# Swapping side chains on a nanobody against FliW

The starting design is a nanobody (VHH) with no reliably predicted seat on its target, the flagellar assembly factor FliW from Hydrogenibacillus. Every structure and every effect on binding described here comes from computation, not from an experiment.

Target sequence: MASVDDPVITFRRGLPGFQTYTRWRLFEEAPPFYVLEAAEAPAVALPVANPYAFYPDYAFALPDDVKDRLGPWEAPEDAVVLAVVTVRSPKEASTINLRAPIVVNVRTRLGEQVVLEDVPYSTRMPLFPKRPEPAEGRG

Starting nanobody: QLQLVESGGGLVQAGGSMRLSCAASGFTGDYTMGWHRQAPGKQRELVAKITSRGTYYDDSVKGRFTISRDNTKNTVYLQMNSLKVEDTAVYYCAAFVSDSTLIRPYWGQGTQVTVSS

Predicted structure:
């Protein structure tokens, strides 16, 4: 449910496919799913998710120039990571873009979609991995 | 050397209570802590987290679960009341460190919580 105090996040470099919209609001649908909605055109919306709900070991280096552009940073909770979801029917065909996470500094209210290089992730990872069964994982 | 050590899981009847603990060691600098859970065949979902700005809860547990932190022991707790069969899952303690060049979560080994009807 949106509230009157939902803050705007500024994407100074825009989002791919929506370069003309730099101001966005983040709404919770049903965790781990959220929607980024363009402030100027609310019908323009991107479904996003918390990627760690689906890929707990997801990890990446934030490039120094991106870190500088989104700064300053004061606390670890300033960083929120989201990934664009492509919802399909059936839902098992849905994908999540782990190659280009959206990183938001919730204190400065700046965000950027970051295209990662030299990572084992694609823009179309299965949203629901079929079998994350390692041979040894019992602790 | 980063470690998260969970304790407190087990079997409990519906309507009962249980308290989980997670002790963090080897973390320097600032980090957030929270609890996630994963039921069989489902994704790992956030249950609760505690940050410098406050506490956050999934809607499915609001009013029943309470996260708290003992800074002298670097330990977070999850008090779970009015437990339901739907709360059955492996519960993972998590720490997120994002003020460096690497953004990654750190996870404990998980503790099973089983709620019987």
């Amino acid at each position: 449910m949106a509230s009157v105090d939902d803050p705007v996040i500024t994407f100074r470099r825009g989002l791919p496919g929506f370069q003309t919209y730099t101001r966005w609001r983040l709404f919770e649908e049903a965790p781990p799913f959220y929607v980024l909605e363009a402030a100027e055109a609310p019908a323009v919306a991107l479904p996003v998710a918390n990627p760690y709900a689906f890929y707990p070991d997801y990890a990446f280096a934030l490039p120094d120039d991106v870190k500088d552009r989104l700064g300053p940073w004061e606390a670890p909770e300033d960083a929120v990571v989201l990934a664009v979801v492509t919802v399909r029917s059936p839902k098992e065909a849905s994908t999540i873009n782990l190659r280009a996470p959206i990183v938001v500094n919730v204190r400065t209210r700046l965000g950027e979609q970051v295209v990662l290089e030299d990572v084992p992730y694609s823009t179309r990872m299965p949203l629901f991995p079929k079998r994350p069964e390692p041979a040894e994982g019992r602790g | 050397q980063l470690q998260l050590v969970e304790s407190g899981g087990g079997l409990v009847q519906a309507g009962g209570s249980m308290r989980l603990s997670c002790a963090a060691s080897g973390f320097t600098g600032d980090y957030t802590m929270g609890w996630h859970r994963q039921a069989p065949g489902k994704q790992r979902e956030l249950v609760a987290k505690i940050t410098s700005r406050g506490t956050y809860y999934d809607d499915s547990v609001k009013g029943r679960f309470t996260i708290s932190r003992d800074n002298t022991k670097n330990t977070v707790y999850l008090q779970m009341n009015s437990l339901k069969v739907e709360d059955t899952a492996v519960y993972y303690c998590a720490a997120f460190v994002s003020d460096s060049t690497l953004i990654r979560p750190y996870w404990g080994q998980g503790t099973q919580v089983t709620v019987s009807s």

Numbering runs sequentially along each chain, not by an antibody scheme. Each candidate is built from the best design so far, called the reference, and compared with it.

## The nanobody's three loops

In the computational screen, R104W is predicted to weaken binding. The swap replaces a flexible, positive side chain in CDR3 with a bulky aromatic one. Neither version is placed reliably, so no particular contact can be blamed.

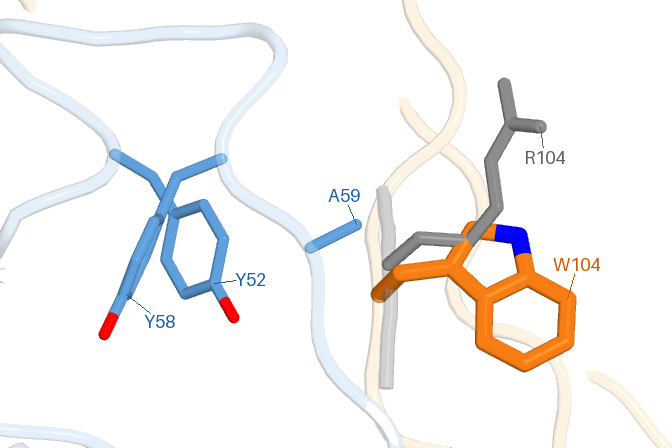
R104W near target Tyr52, Tyr58 and Ala59, with the old side chain gray, the new one orange and target residues blue. Dashes in these pictures mark polar contacts in a single prediction; the discussion ignores those that don't recur across predictions.

Judged against the reference, D30Y with I103E gives diminished predicted binding. CDR1 trades an acid for a ring, while CDR3 trades a hydrophobic side chain for an acid. The pose stays uncertain, and the two effects cannot be separated.

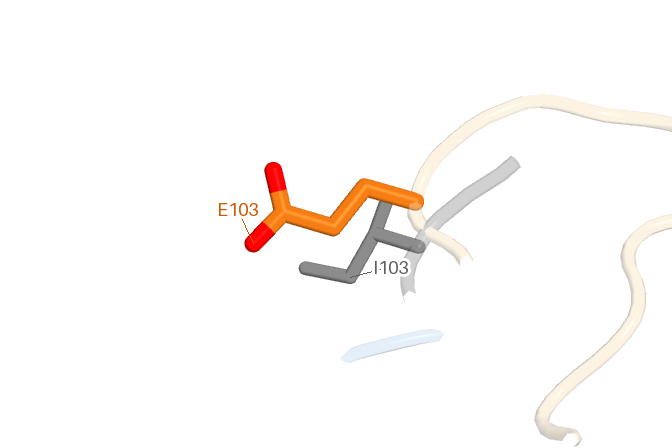
I103E, with the old binder overlaid on the new pose and no target residue close enough to draw.

Consider R53K with T101Y, which tends to worsen modelled binding. Lysine keeps the positive charge in CDR2 but offers fewer hydrogen-bond donors, and tyrosine adds bulk to CDR3. There is no dependable interface from which to read a cause.

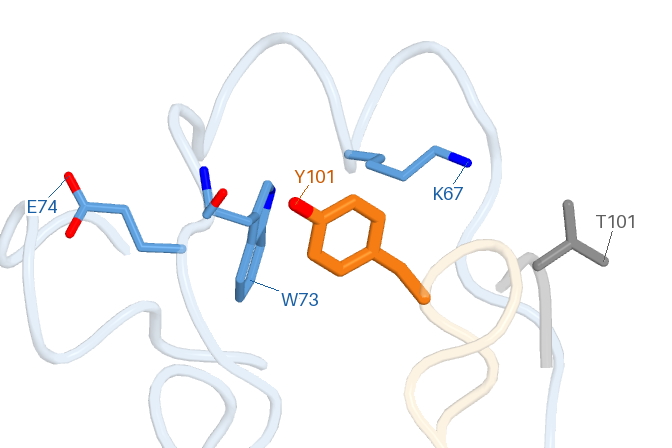
T101Y near target Lys67, Trp73 and Glu74, with the old binder overlaid on the new pose.

The prediction for T51S is reduced affinity. This CDR2 swap keeps the hydroxyl and removes only a methyl group. With both poses unsettled, contacts cannot explain the loss, and the start remains the reference.

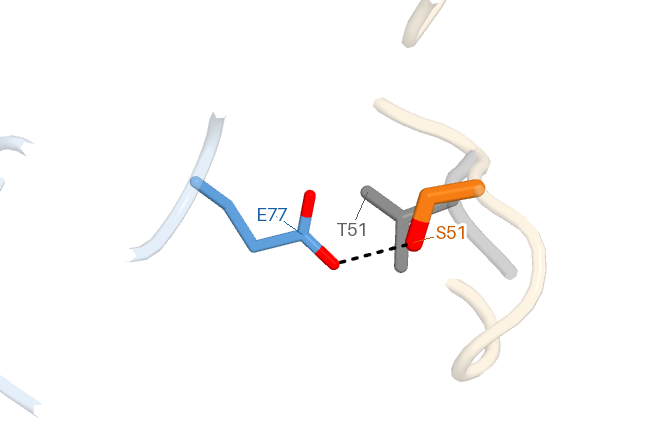
T51S beside target Glu77, with the old binder overlaid on the new pose.

Following D58Y and I103S, the nanobody is expected to bind more weakly. CDR2 loses a negative charge, and position 103 in CDR3 becomes small and polar. No clear binding mode emerges, and either swap could be responsible.

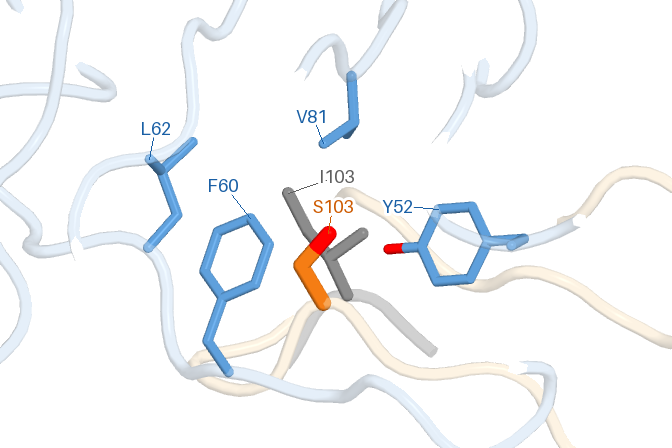
I103S with target Tyr52, Phe60, Leu62 and Val81.

## CDR1, CDR2 and the target's Pro76–Asp78 stretch

In the screen, T32Y is predicted to strengthen binding greatly. The nanobody now takes a well-defined pose, with its Tyr32 in CDR1 lying against target Pro76 and Glu77 in a helical stretch. Aromatic rings pair well with proline, and this broad side chain probably supplies a surface that threonine is too short to offer. This candidate becomes the reference.

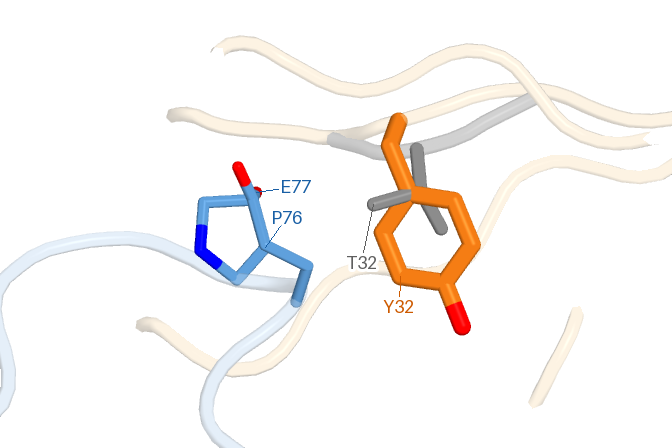
T32Y beside target Pro76 and Glu77.

Against this new reference, T51S sharply diminishes predicted binding. The binder's Thr51 both hydrogen-bonds to target Glu77 and rests against it, whereas with serine the whole pose becomes uncertain. Serine still has a hydroxyl, so the methyl group seems to matter, perhaps by filling space and holding the hydroxyl in position.

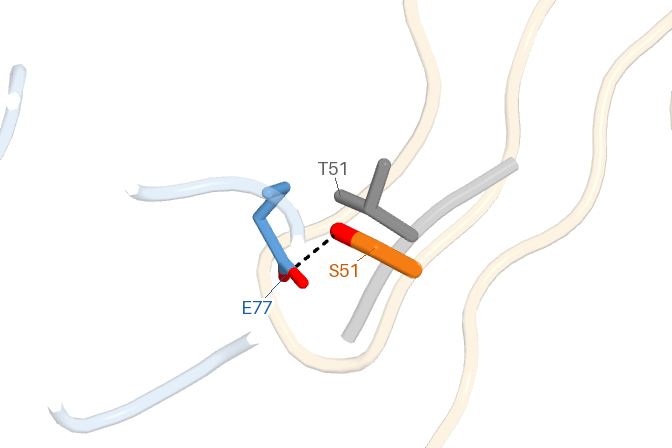
T51S next to target Glu77.

Take D58I, which tends to worsen computed binding. Neither Asp58 nor Ile58 in the binder makes a lasting contact with FliW, so the interface does not explain the result. An indirect effect on CDR2 is possible.

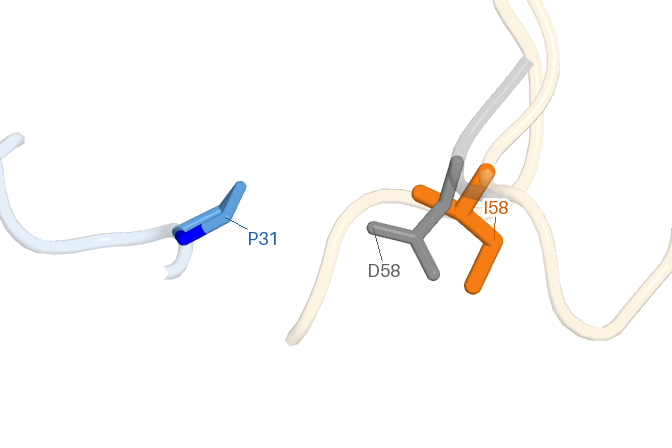
D58I with target Pro31.

For R53L, the predicted effect is a large loss of affinity. The binder's Arg53 forms a salt bridge with target Asp78, although it also sits close to the positive charge of target Arg107. Leucine removes both the attraction and the repulsion, and the nanobody no longer docks convincingly. The salt bridge appears to be worth more than the nearby like charge costs.

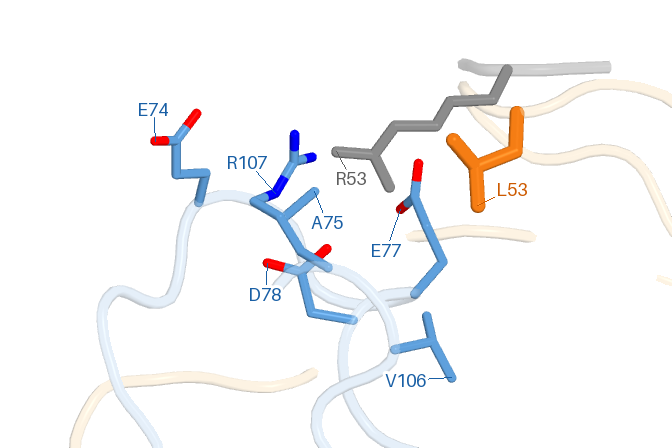
R53L among target Glu74, Glu77, Asp78 and Arg107.

With R53N and P105S in place, the nanobody is expected to bind much more weakly. Neutral asparagine cannot keep the salt bridge to target Asp78, and serine replaces a CDR3 proline that leans on target Tyr52. No reliable pose remains. The lost charge could be enough, given the leucine result, but this pair does not isolate it.

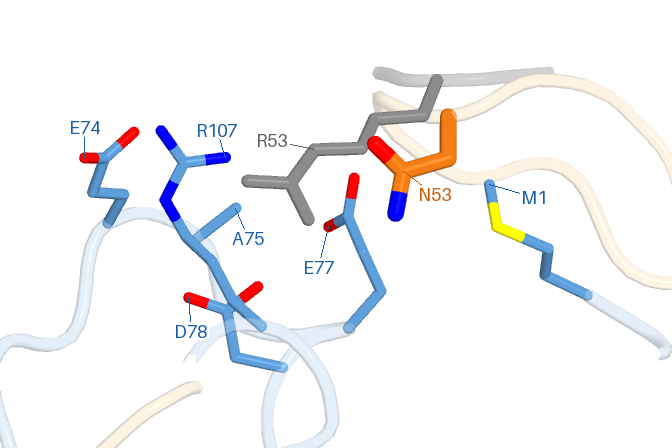
R53N near target Glu77, Asp78 and Arg107, with the variant overlaid on the earlier design's pose.

## CDR3 and its neighboring loops

The screen predicts that F96L with T101F weakens binding severely. In the reference, the binder's Phe96 only grazes target Pro76, and its Thr101 brushes target Phe60, Ala61 and Leu62. Such light contacts do little to explain why the candidate loses its defined pose. Phe96 may support the loop's shape, or a ring at 101 may crowd it.

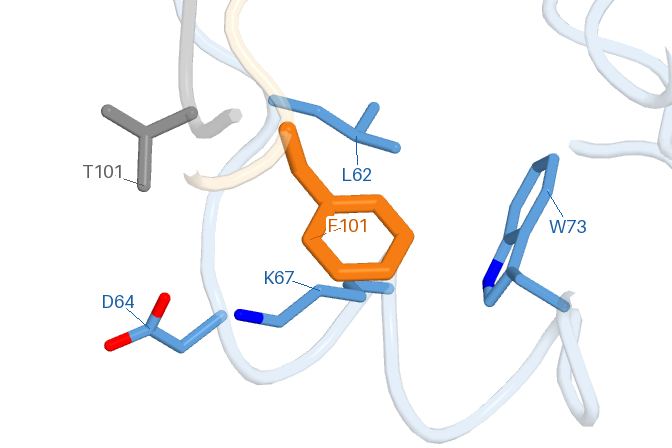
T101F with target Leu62, Asp64, Lys67 and Trp73.

Compared with the reference, I103Y with R104V gives greatly diminished modelled binding. The binder's Ile103 makes a backbone-to-backbone hydrogen bond with target Phe60 and nestles against Phe60 and Leu62, while its Arg104 lies against target Ala59. After the swaps, the placement is unreliable. Tyrosine may be too large to let the backbones meet, though losing the arginine could matter as much.

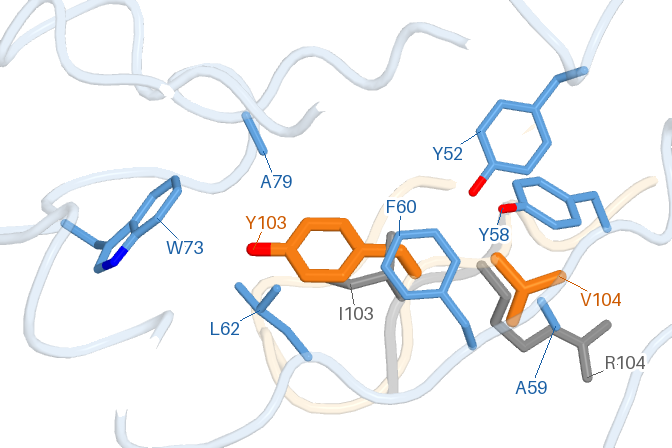
I103Y and R104V near target Tyr52, Ala59, Phe60 and Leu62.

Consider T51V with S100T, which tends to worsen predicted binding. The binder's Val51 still rests against target Glu77 but cannot make threonine's hydrogen bond. Position 100 only skims target Lys67 with either side chain. The missing hydroxyl at 51 is therefore the likelier cause, and alongside the serine result it suggests that threonine is valued for both shape and polarity.

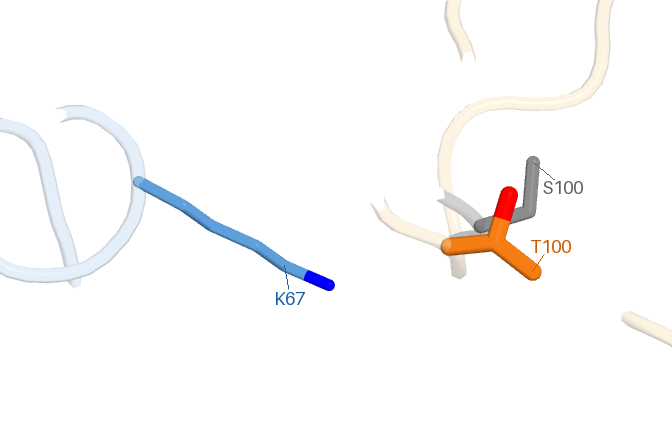
S100T beside target Lys67.

The prediction for I103L with P105Y is a large gain in affinity. The binder's Leu103 keeps the backbone pairing and side-chain contact with target Phe60, gives up the contact with Leu62, and adds a backbone hydrogen bond to target Tyr52. Its Tyr105 takes over from proline against Tyr52, plausibly offering a broader, aromatic surface.

Other binder residues gain contacts too: Arg53 with target Glu77, Phe96 with target Tyr52, and Leu102 with target Ala61. This suggests a closer fit across the site, though neither swap can claim it alone. Both go into the reference.

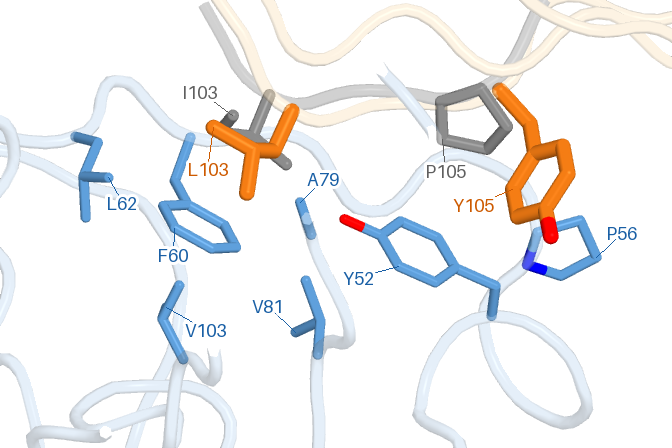
I103L and P105Y with target Tyr52, Pro56, Phe60 and Leu62.

Following L102V and L103I, the nanobody is predicted to bind more strongly. Where the binder's Leu102 presses on target Phe60 and Ala61, Val102 only brushes that loop. The restored Ile103 loses the hydrogen bond to target Tyr52, keeps its hold on Phe60 and regains Leu62. The binder's Phe96 also settles against target Pro76.

Both new side chains are beta-branched, which may favor the extended backbone that pairs with target Phe60. Their separate contributions are unknown, but Leu103 is evidently not required for a favorable prediction. The reference now carries T32Y, L102V and P105Y.

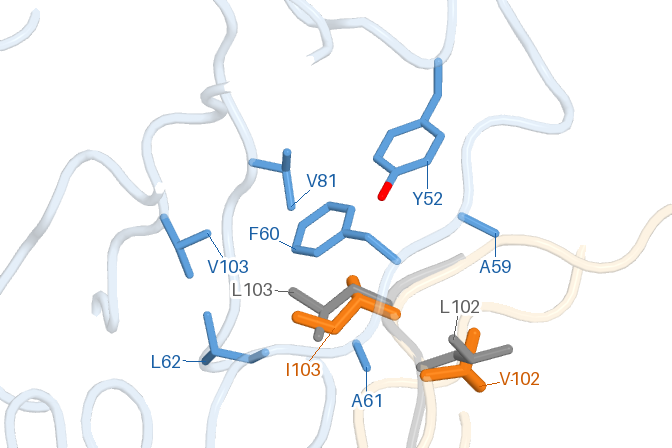
L102V and L103I near target Tyr52, Ala59, Phe60, Ala61 and Leu62.

## Around target Pro76 and Ala59

In the screen, Y32L with D99E is predicted to weaken binding. The binder's Leu32 still meets target Pro76 and Glu77, and Glu99 turns a glancing contact with target Lys67 into a backbone hydrogen bond. Its Ser98 gains a hydrogen bond to the backbone of target Pro76, and its Val102 closes on target Phe60.

However, the binder's Thr51 and Arg53 both lose their hydrogen bonds to target Glu77, and its Phe96 slips off Pro76. The nanobody may be shifting toward its CDR3 contacts at the expense of more valuable ones in CDR2. Neither swap is kept.

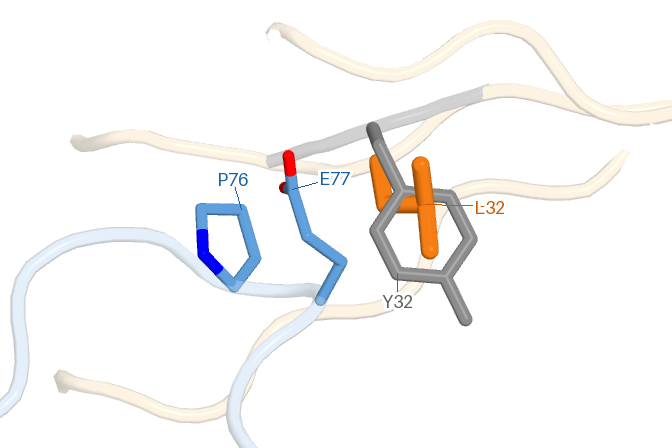
Y32L beside target Pro76 and Glu77.

Judged against the reference, R104L greatly diminishes computed binding. Arginine and leucine at this binder position both lie against target Ala59, so the contacts do not account for the drop. Tryptophan here also fares poorly, as does valine within a pair. Arginine's charge, or its tolerance of solvent, may matter more than its one nonpolar neighbor suggests.

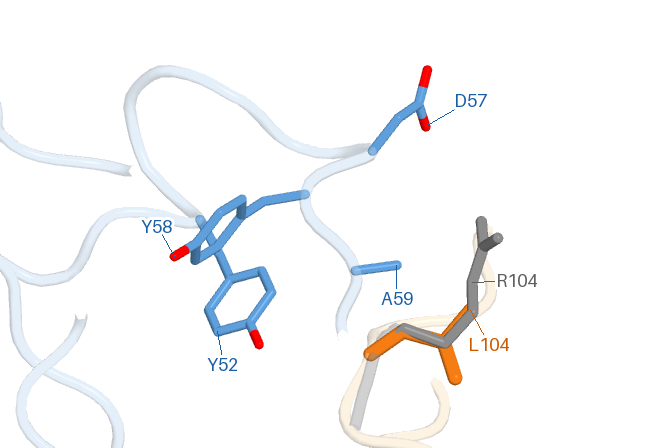
R104L with target Tyr52, Asp57, Tyr58 and Ala59.

Take D30I with R53N, which tends to worsen modelled binding by a wide margin. In the reference, the binder's Asp30 rests on target Pro76, while its Arg53 lies along target Glu77, hydrogen-bonds to it through the backbone and pairs with Asp78. The candidate has no trustworthy pose. Losing the salt bridge fits the other neutral swaps at 53, although D30I may contribute.

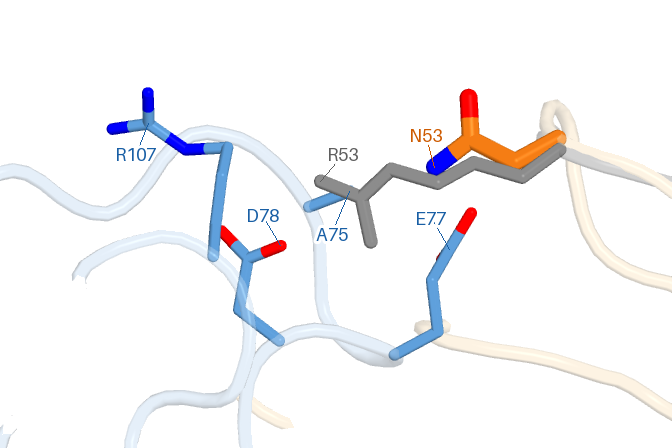
R53N near target Ala75, Glu77, Asp78 and Arg107, with the variant overlaid on the earlier design's pose.

## The whole interface

The best design overall carries T32Y, L102V and P105Y. It has a confidently modelled interface and is predicted to bind far better than the start.

Its sequence: QLQLVESGGGLVQAGGSMRLSCAASGFTGDYYMGWHRQAPGKQRELVAKITSRGTYYDDSVKGRFTISRDNTKNTVYLQMNSLKVEDTAVYYCAAFVSDSTVIRYYWGQGTQVTVSS

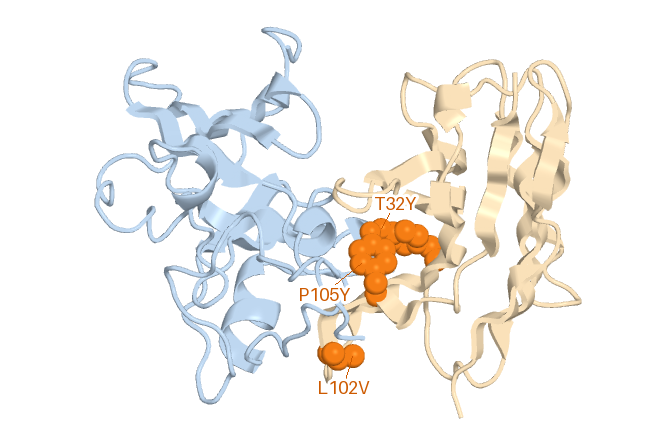
The final complex, with FliW pale blue, the nanobody pale orange and side chains that differ from the start as orange spheres.

At FliW's helical Pro76–Asp78 stretch, the predictions favor a mix of packing and precise polar contacts. The binder's Tyr32 covers target Pro76 and Glu77, and is the only improvement isolated by a single swap. Its Thr51 and Ser52 hydrogen-bond to Glu77, and its Arg53 supplies the positive partner for Asp78. Binder Asp30, Phe96 and Ser98 complete the packing around Pro76.

Along the target's Ala59–Leu62 loop, the predictions favor isoleucine at binder position 103, pairing its backbone with Phe60 and its side chain with Phe60 and Leu62, followed by arginine at 104. They also favor Tyr105 against target Tyr52 and a compact valine at 102, although both are tested only in pairs. The framework takes part as well, untested by any swap: binder Gln43 meets target Pro32, Ala53 and Phe54, while binder Arg44 and Trp107 rest on target Pro56 and hydrogen-bond to nearby backbone.

The predictions argue against trimming the binder's Thr51, neutralizing its Arg53, or making its Asp58 or Arg104 hydrophobic. Less directly, they disfavor charged, polar or bulky aromatic residues at 103, and extra CDR3 contacts that come at the cost of the hydrogen bonds to target Glu77.